Changing a minibinder against a DUF3848 protein

The target is a DUF3848 domain-containing protein from Lachnospiraceae: MEEKNPMEEKIKELYESISFLGFNATYSRNNTYVENCRELVPKIQEFAQWFLTNITGLEEGIYQNLADILRDCETALREHDNVLMMDALEQGIAGYLEMFLSEEYFREKEKVYVGKAKEQES

The starting binder is: SKELLREIVELAQEIMEVLSGEEEKTDKVYEKIKKIREKVEDEMLKNLLQALIDTFEEIRNGEPIKVKKAKAYTLGLLGRTVELMAQ

Structure prediction before any mutation:
Amino acid sequence: MEEKNPMEEKIKELYESISFLGFNATYSRNNTYVENCRELVPKIQEFAQWFLTNITGLEEGIYQNLADILRDCETALREHDNVLMMDALEQGIAGYLEMFLSEEYFREKEKVYVGKAKEQES
Amino acid sequence: SKELLREIVELAQEIMEVLSGEEEKTDKVYEKIKKIREKVEDEMLKNLLQALIDTFEEIRNGEPIKVKKAKAYTLGLLGRTVELMAQ
Repeated sequence: MEEKNPMEEKIKELYESISFLGFNATYSRNNTYVENCRELVPKIQEFAQWFLTNITGLEEGIYQNLADILRDCETALREHDNVLMMDALEQGIAGYLEMFLSEEYFREKEKVYVGKAKEQES
Repeated sequence: SKELLREIVELAQEIMEVLSGEEEKTDKVYEKIKKIREKVEDEMLKNLLQALIDTFEEIRNGEPIKVKKAKAYTLGLLGRTVELMAQ
């Protein structure tokens, strides 16, 4: 009777949020990227703390790089720097989140949406 | 239209196949993405299809791509399509 690890779902949700915001910044001409990211900040901090506490055995540079990315996020928020924030999330945080996303995650999501589409046909 | 939305669901499945290693279908799927984008009126769908066009151009040029990011775009395409079908 094991309960689901709540961080797994938070990782999926955070990754989807970051991907959506990066998509909007690149293709929608919406120049409010930093403001839209503010509600993600606590989630990013929670993930980073979990990662640094629970994931061992990686190269030291990987842990230092995560710390550097978090400092870039703080700087981007303070200075309203959309480009720095987008780099920190899209090129930084997303890469760390991807370590925990399997091919099965993507396949399962595809099947759910296709199933919902079929339900709309009846 | 509901038929166009159904075509987008099928296209998304084909895109996922290419991104999962079915590289021989790349050119056919790329042309299909472009054709469907021209028919679509929904701004979010248009933008997702454009992101995928850009991804497929990188594939065709032999450039490294971020496969999981491209799959996330494709899931976004599916999700928006399901939303529109439910209206």

All structures and binding outcomes here come from computation, not measurement.

Q: The binder's Lys71 forms a salt bridge with target Glu103 and rests on Phe106, while its Val82 meets target Tyr113, Lys116 and Ala117. Do Lys71Ile and Val82Gln, both in helix 4, improve binding?

A: No, predicted binding is far worse, with no reliable pose. Losing a charge pair and making a nonpolar contact polar could both hurt.

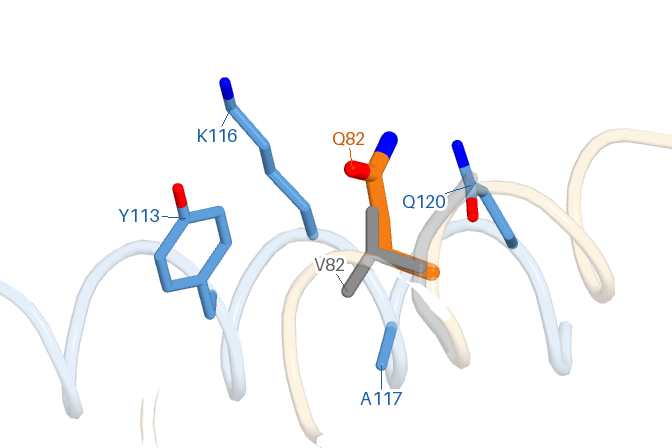
Val82Gln near target Tyr113, Lys116, Ala117 and Gln120, with the old side chain gray, the new one orange and target residues blue. Each close-up shows one of several predicted models, with close polar atoms joined by dashes; the text follows the consensus of the predictions, so the two can differ.

Q: In binder helix 1, Gln13 touches target Val114, and Met16 touches target Phe106 and Glu110. Do Gln13Gly and Met16Ile compromise binding relative to the running best?

A: Yes, severely, in the prediction. No placement is convincing. Glycine has no side chain to offer, and isoleucine may lack methionine's reach.

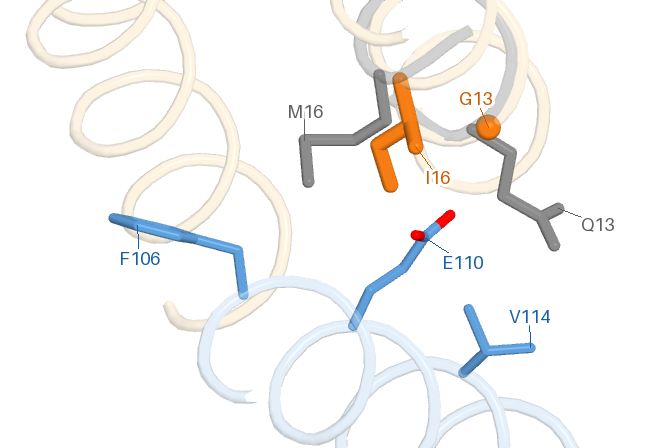
Met16Ile and Gln13Gly, overlaid on the earlier pose, with target Phe106, Glu110 and Val114.

Q: Binder Arg6, in helix 1, pairs with target Glu121, and Leu75, in helix 4, lies against target Phe106, Lys109, Glu110 and Tyr113. Is Arg6Met with Leu75Ala neutral?

A: No, it is predicted to be detrimental, and the pose is uncertain. Alanine probably leaves a gap where leucine sat, and methionine cannot form the salt bridge.

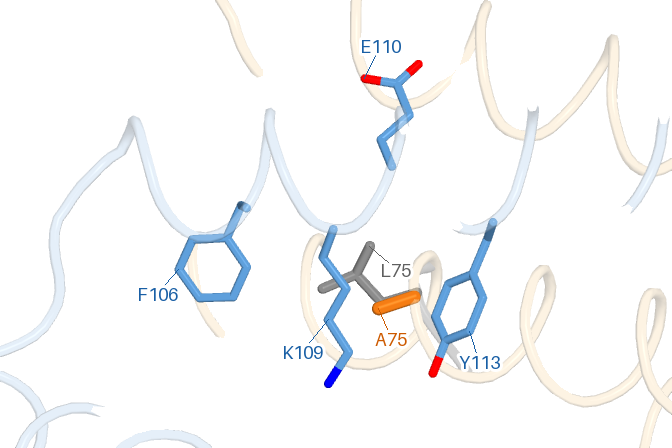
Leu75Ala with target Phe106, Lys109, Glu110 and Tyr113.

Q: The binder's loop residue Lys66 has no lasting target contact, unlike Leu75. Is Lys66Leu with Leu75Tyr positive, negative or null for affinity?

A: Strongly negative, the model suggests, with no settled pose. Tyrosine may be too bulky for leucine's place, though the loop change could contribute.

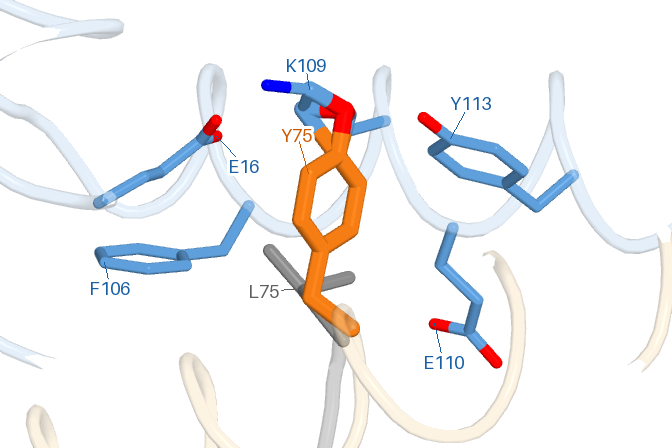
Leu75Tyr with target Glu16, Phe106, Lys109, Glu110 and Tyr113.

Q: Binder Ala51, in helix 3, sits against target Phe23 and Tyr27, and Lys69, in helix 4, pairs with target Glu90. Does the Ala51Tyr, Lys69Glu mutant hold on as well as before?

A: No, its predicted hold is much weaker and its position unclear. Glutamate would likely repel target Glu90, and tyrosine may crowd the two rings.

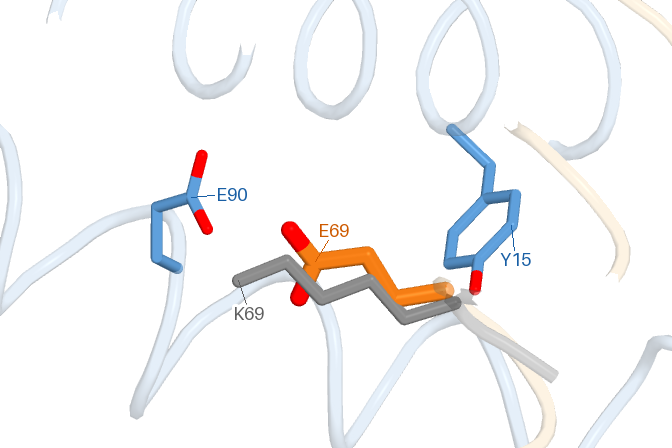
Lys69Glu, overlaid on the earlier pose, with target Tyr15 and Glu90.

Q: Binder Arg6 pairs with target Glu121, and Leu78, in helix 4, contacts target Glu110 and Tyr113. Do Arg6Glu and Leu78Gln make the binder stick better?

A: No, it is expected to bind far worse, and no dependable complex emerges. Like charges replace a salt bridge, and glutamine probably covers the tyrosine ring less well.

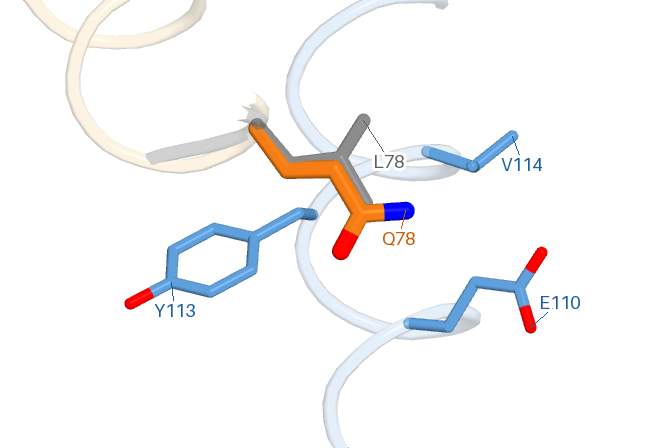
Leu78Gln, overlaid on the earlier pose, with target Glu110, Tyr113 and Val114.

Q: Binder Leu48, in helix 3, touches target Phe23, and Ala72, in helix 4, touches target Tyr15. Do Leu48Tyr and Ala72Val compromise binding?

A: Yes, the predicted loss is large and the docking unresolved. Tyrosine may not fit at 48, and valine, branched close to the backbone, may sit awkwardly in the helix.

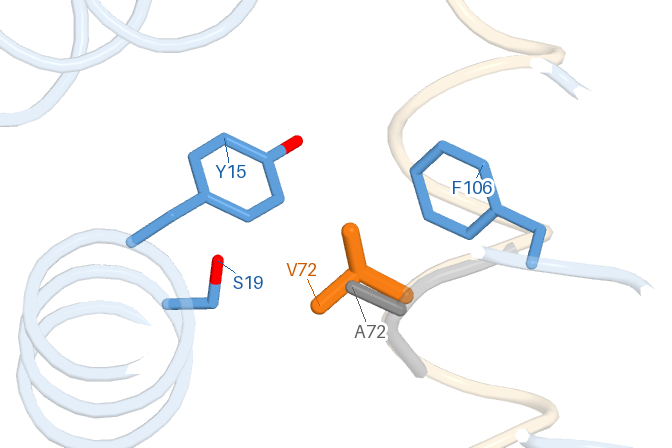
Ala72Val, overlaid on the earlier pose, with target Tyr15, Ser19 and Phe106.

Q: Binder Val9, in helix 1, and Met85, in helix 4, both meet target Ala117, with Met85 also reaching Gln120. Is Val9Trp with Met85Tyr neutral?

A: No, it is highly detrimental in the model, leaving no trustworthy pose. Two large rings beside one small alanine may push the helices apart.

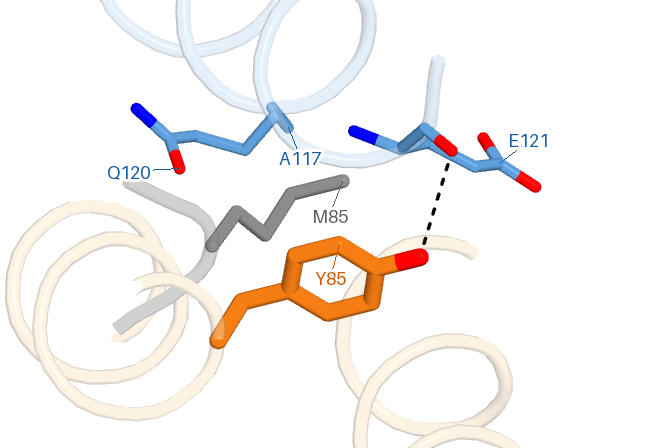
Met85Tyr with target Ala117, Gln120 and Glu121.

Q: Binder Lys71 and Leu75 both lean on target Phe106. How does Lys71Ile with Leu75Tyr rate for affinity?

A: Very negative, by prediction, again without a clear pose. Both changes have appeared in weaker mutants, and combining them offers no rescue.

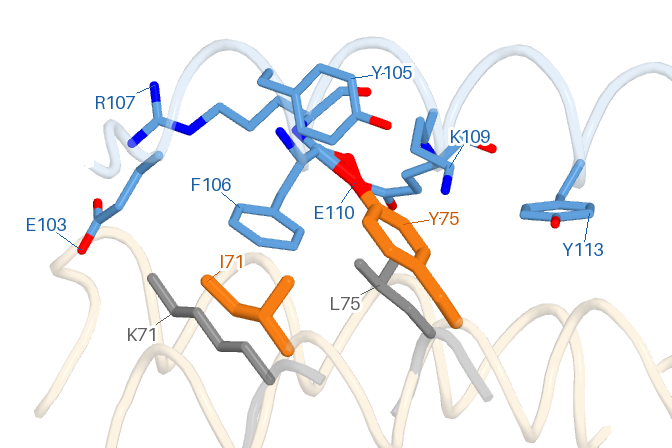
Leu75Tyr and Lys71Ile with target Glu103, Phe106, Lys109, Glu110 and Tyr113.

Q: Binder Asn47, in helix 3, touches target Phe23 and Tyr27 and hydrogen-bonds to Ser28, while binder Ala72 touches target Tyr15. Does the Asn47Leu, Ala72Gln mutant hold on as well as before?

A: Yes, and it is predicted to hold better, so it becomes the running best with both changes kept. Leu47 gives up the hydrogen bond and lies against target Thr26 and Tyr27. Gln72 keeps the contact with target Tyr15 and hydrogen-bonds to it and Ser19. Binder Lys69 also gains a hydrogen bond to the backbone of target Glu90. Leucine plausibly suits the aromatic surface, and glutamine reaches polar groups that alanine cannot, but their contributions cannot be separated.

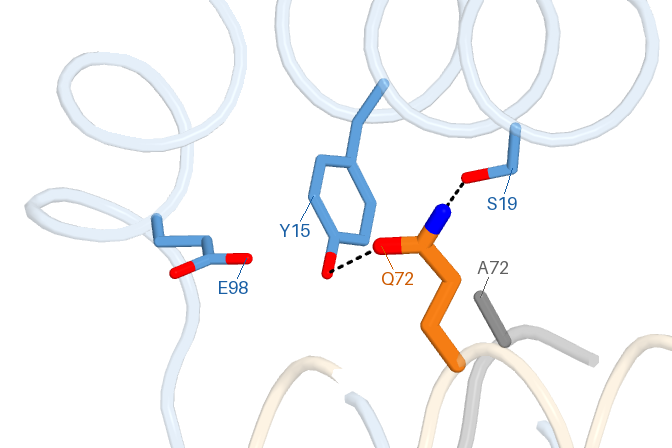
Ala72Gln with target Tyr15, Ser19 and Glu98.

Q: Binder Arg6 and Lys71 pair with target Glu121 and Glu103, respectively. Do Arg6Lys and Lys71Gln improve on the running best?

A: No, computed binding falls sharply and the pose becomes doubtful. Position 6 keeps its charge, so suspicion falls more on the charge lost at 71.

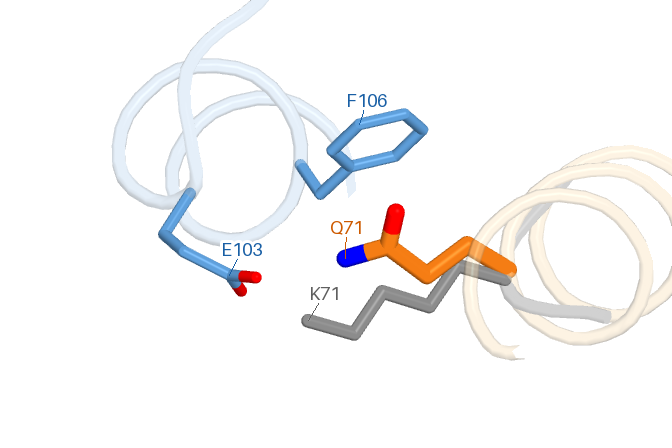
Lys71Gln, overlaid on the earlier pose, with target Glu103 and Phe106.

Q: Binder Gln13 touches target Val114, and Leu75 sits between target Phe106 and Tyr113. Do Gln13Met and Leu75Tyr compromise binding?

A: Yes, heavily, according to the model, which cannot place the binder reliably. Tyrosine at 75 is the recurring suspect, which leaves Met13 hard to judge.

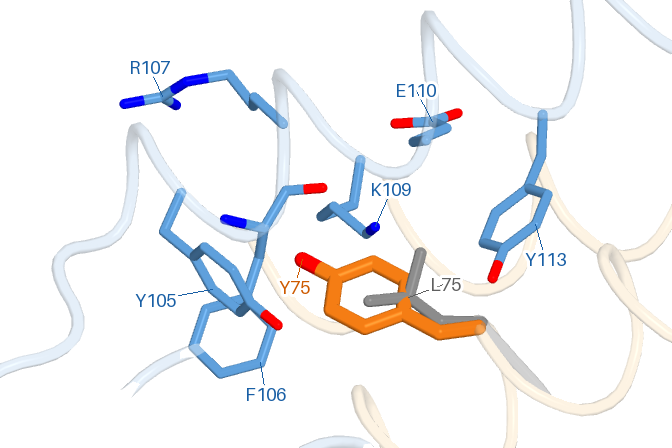
Leu75Tyr, overlaid on the earlier pose, with target Phe106, Lys109, Glu110 and Tyr113.

Q: In binder helix 4, Lys71 pairs with target Glu103, and Gly79 only grazes target Tyr113. Is Lys71Thr with Gly79Met neutral?

A: No, a large loss is predicted, with no credible pose. Threonine cannot keep the salt bridge, and methionine may need room that is not there.

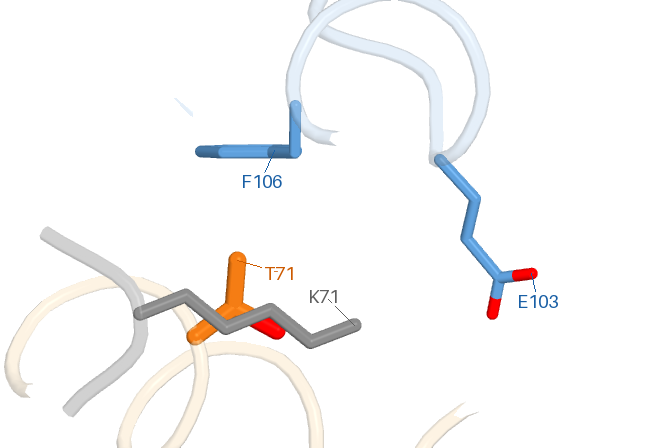
Lys71Thr with target Glu103 and Phe106.

Q: Binder Leu48 rests on target Phe23, and Leu78 now meets target Glu110, Tyr113 and Val114. Is Leu48His with Leu78Trp positive, negative or null?

A: Strongly negative for predicted affinity, and the arrangement is uncertain. Histidine adds polarity and tryptophan adds bulk where leucine probably fits closely.

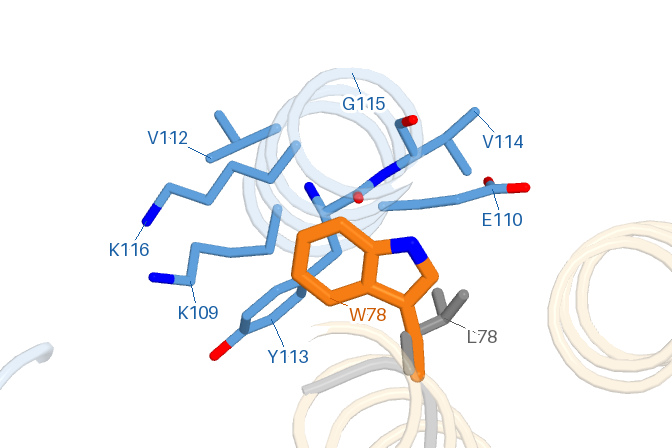
Leu78Trp, overlaid on the earlier pose, with target Glu110, Tyr113 and Val114.

Q: In binder helix 4, Tyr73 touches target Phe23, and Leu75 lies between target Phe106 and Tyr113. Does the Tyr73Trp, Leu75Lys mutant hold on as well?

A: No, its modelled hold is far weaker, with no firm pose. Lysine may bury a charge near target Lys109, and tryptophan may crowd target Phe23.

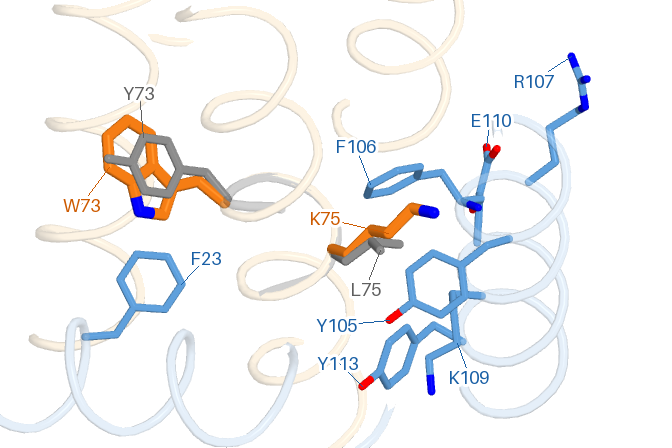
Leu75Lys and Tyr73Trp, overlaid on the earlier pose, with target Phe23, Phe106, Lys109 and Tyr113.

Q: Binder Arg6 pairs with target Glu121, and Leu75 contacts the target helix bearing Phe106. Do Arg6Tyr and Leu75Tyr strengthen binding?

A: No, predicted binding is much worse and the pose unresolved. Tyr75 has now fared badly with four different partners, suggesting that it is itself a poor fit.

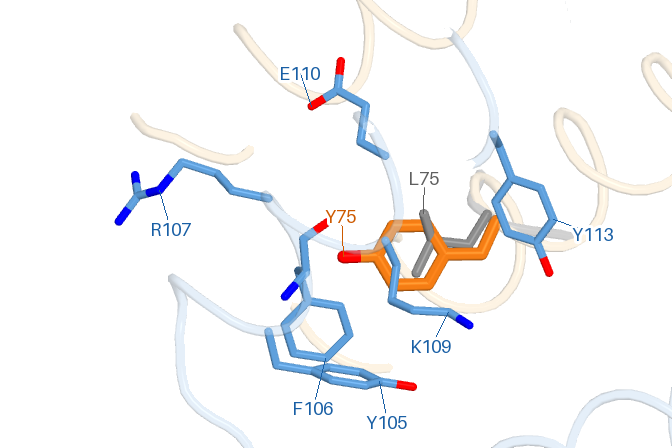
Leu75Tyr, overlaid on the earlier pose, with target Phe106, Lys109, Glu110 and Tyr113.

Q: Binder Gln13 and Leu78 both touch target Val114. Do Gln13Met and Leu78Met compromise binding?

A: Yes, the computed drop is large, and no convincing complex forms. The contacts do not explain why such mild changes cost so much.

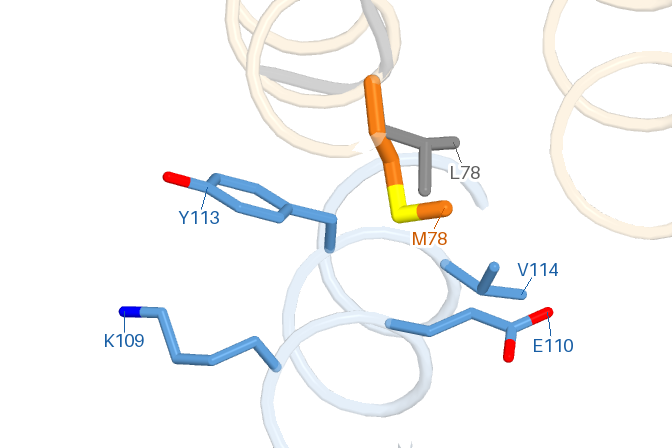
Leu78Met, overlaid on the earlier pose, with target Lys109, Glu110, Tyr113 and Val114.

Q: In binder helix 4, Lys69 hydrogen-bonds to the backbone of target Glu90, and Gly76 just brushes target Phe23. Is Lys69Arg with Gly76Phe neutral?

A: No, it is predicted to be highly beneficial, and both changes enter the running best. Arg69 forms a salt bridge with target Glu90 and a backbone hydrogen bond with target Tyr15. Phe76 settles against target Glu16, Ser19 and Phe20. In binder helix 3, Met44 trades target Tyr27 for Phe20, Leu47 trades target Thr26 for Phe23, and Gln50 picks up target Tyr27. The new ring probably fills space that glycine left empty while arginine secures the charge pair, though neither is tested alone.

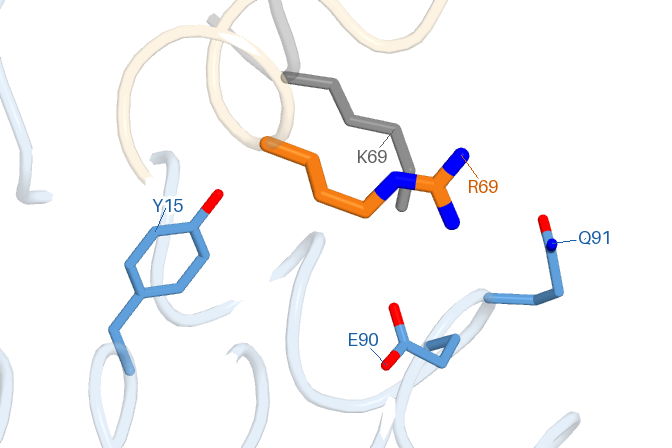
Lys69Arg with target Tyr15, Glu90 and Gln91.

Q: Binder Arg6 now touches target Glu121 without a salt bridge, and Phe76 covers target Glu16, Ser19 and Phe20. How does Arg6Leu with Phe76Ile rate?

A: Negative, the model predicts, so neither change is kept. Leu6 still touches target Glu121, but Ile76 reaches only target Ser19 and Phe20. Binder Gln50 loses target Tyr27, and binder Arg69 loses its hydrogen bond with target Tyr15. The smaller side chain at 76 likely fills the space less well, although Leu6 may share the cost.

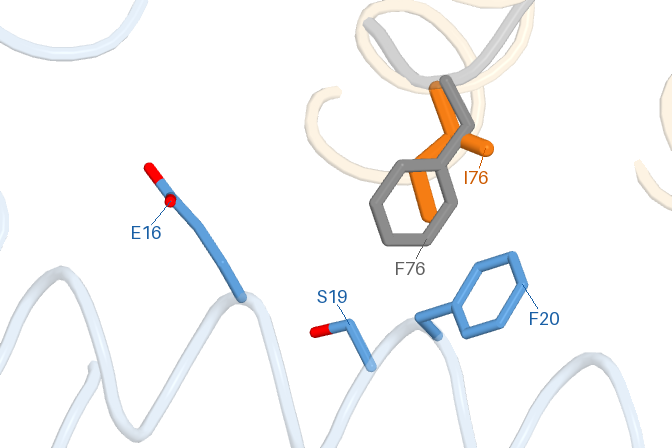
Phe76Ile with target Glu16, Ser19 and Phe20.

The best design overall carries Asn47Leu, Lys69Arg, Ala72Gln and Gly76Phe. It has a confidently modelled interface and is predicted to bind far better than the start.

Its sequence is: SKELLREIVELAQEIMEVLSGEEEKTDKVYEKIKKIREKVEDEMLKLLLQALIDTFEEIRNGEPIKVKRAKQYTLFLLGRTVELMAQ

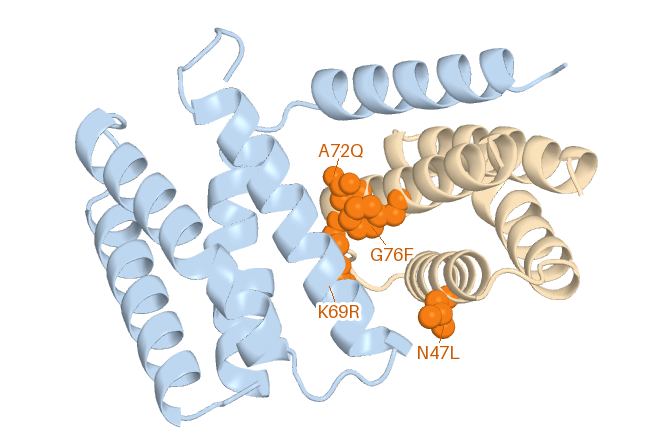
The whole final complex, with the target pale blue, the binder pale orange and side chains that differ from the start as orange spheres.

Because every mutant pairs two changes, preferences at single positions are inferences. Along the target helix from Tyr15 to Tyr27, the predictions favor a glutamine at binder position 72 for target Tyr15 and Ser19, and an aromatic ring at 76 for target Glu16, Ser19 and Phe20. The target's Phe23 and Tyr27 appear to suit the binder's leucines at 47 and 48, small Ala51 and Tyr73.

Along the target helix from Phe106 to Gln120, the predictions favor keeping the binder's Leu75 and Leu78, flanked by Val9, Gln13, Met16, Val82 and Met85. They also favor positive charges at binder positions 69 and 71, facing target Glu90 and Glu103. Every replacement of binder Arg6 comes in a weaker mutant too, though its own role is less clear.

The changes to avoid, on these predictions, are removing or reversing those charges, swapping the leucines at 48, 75 and 78, and forcing large rings into contacts that are already filled. Added bulk looks most useful where the binder leaves room, as at 72 and 76.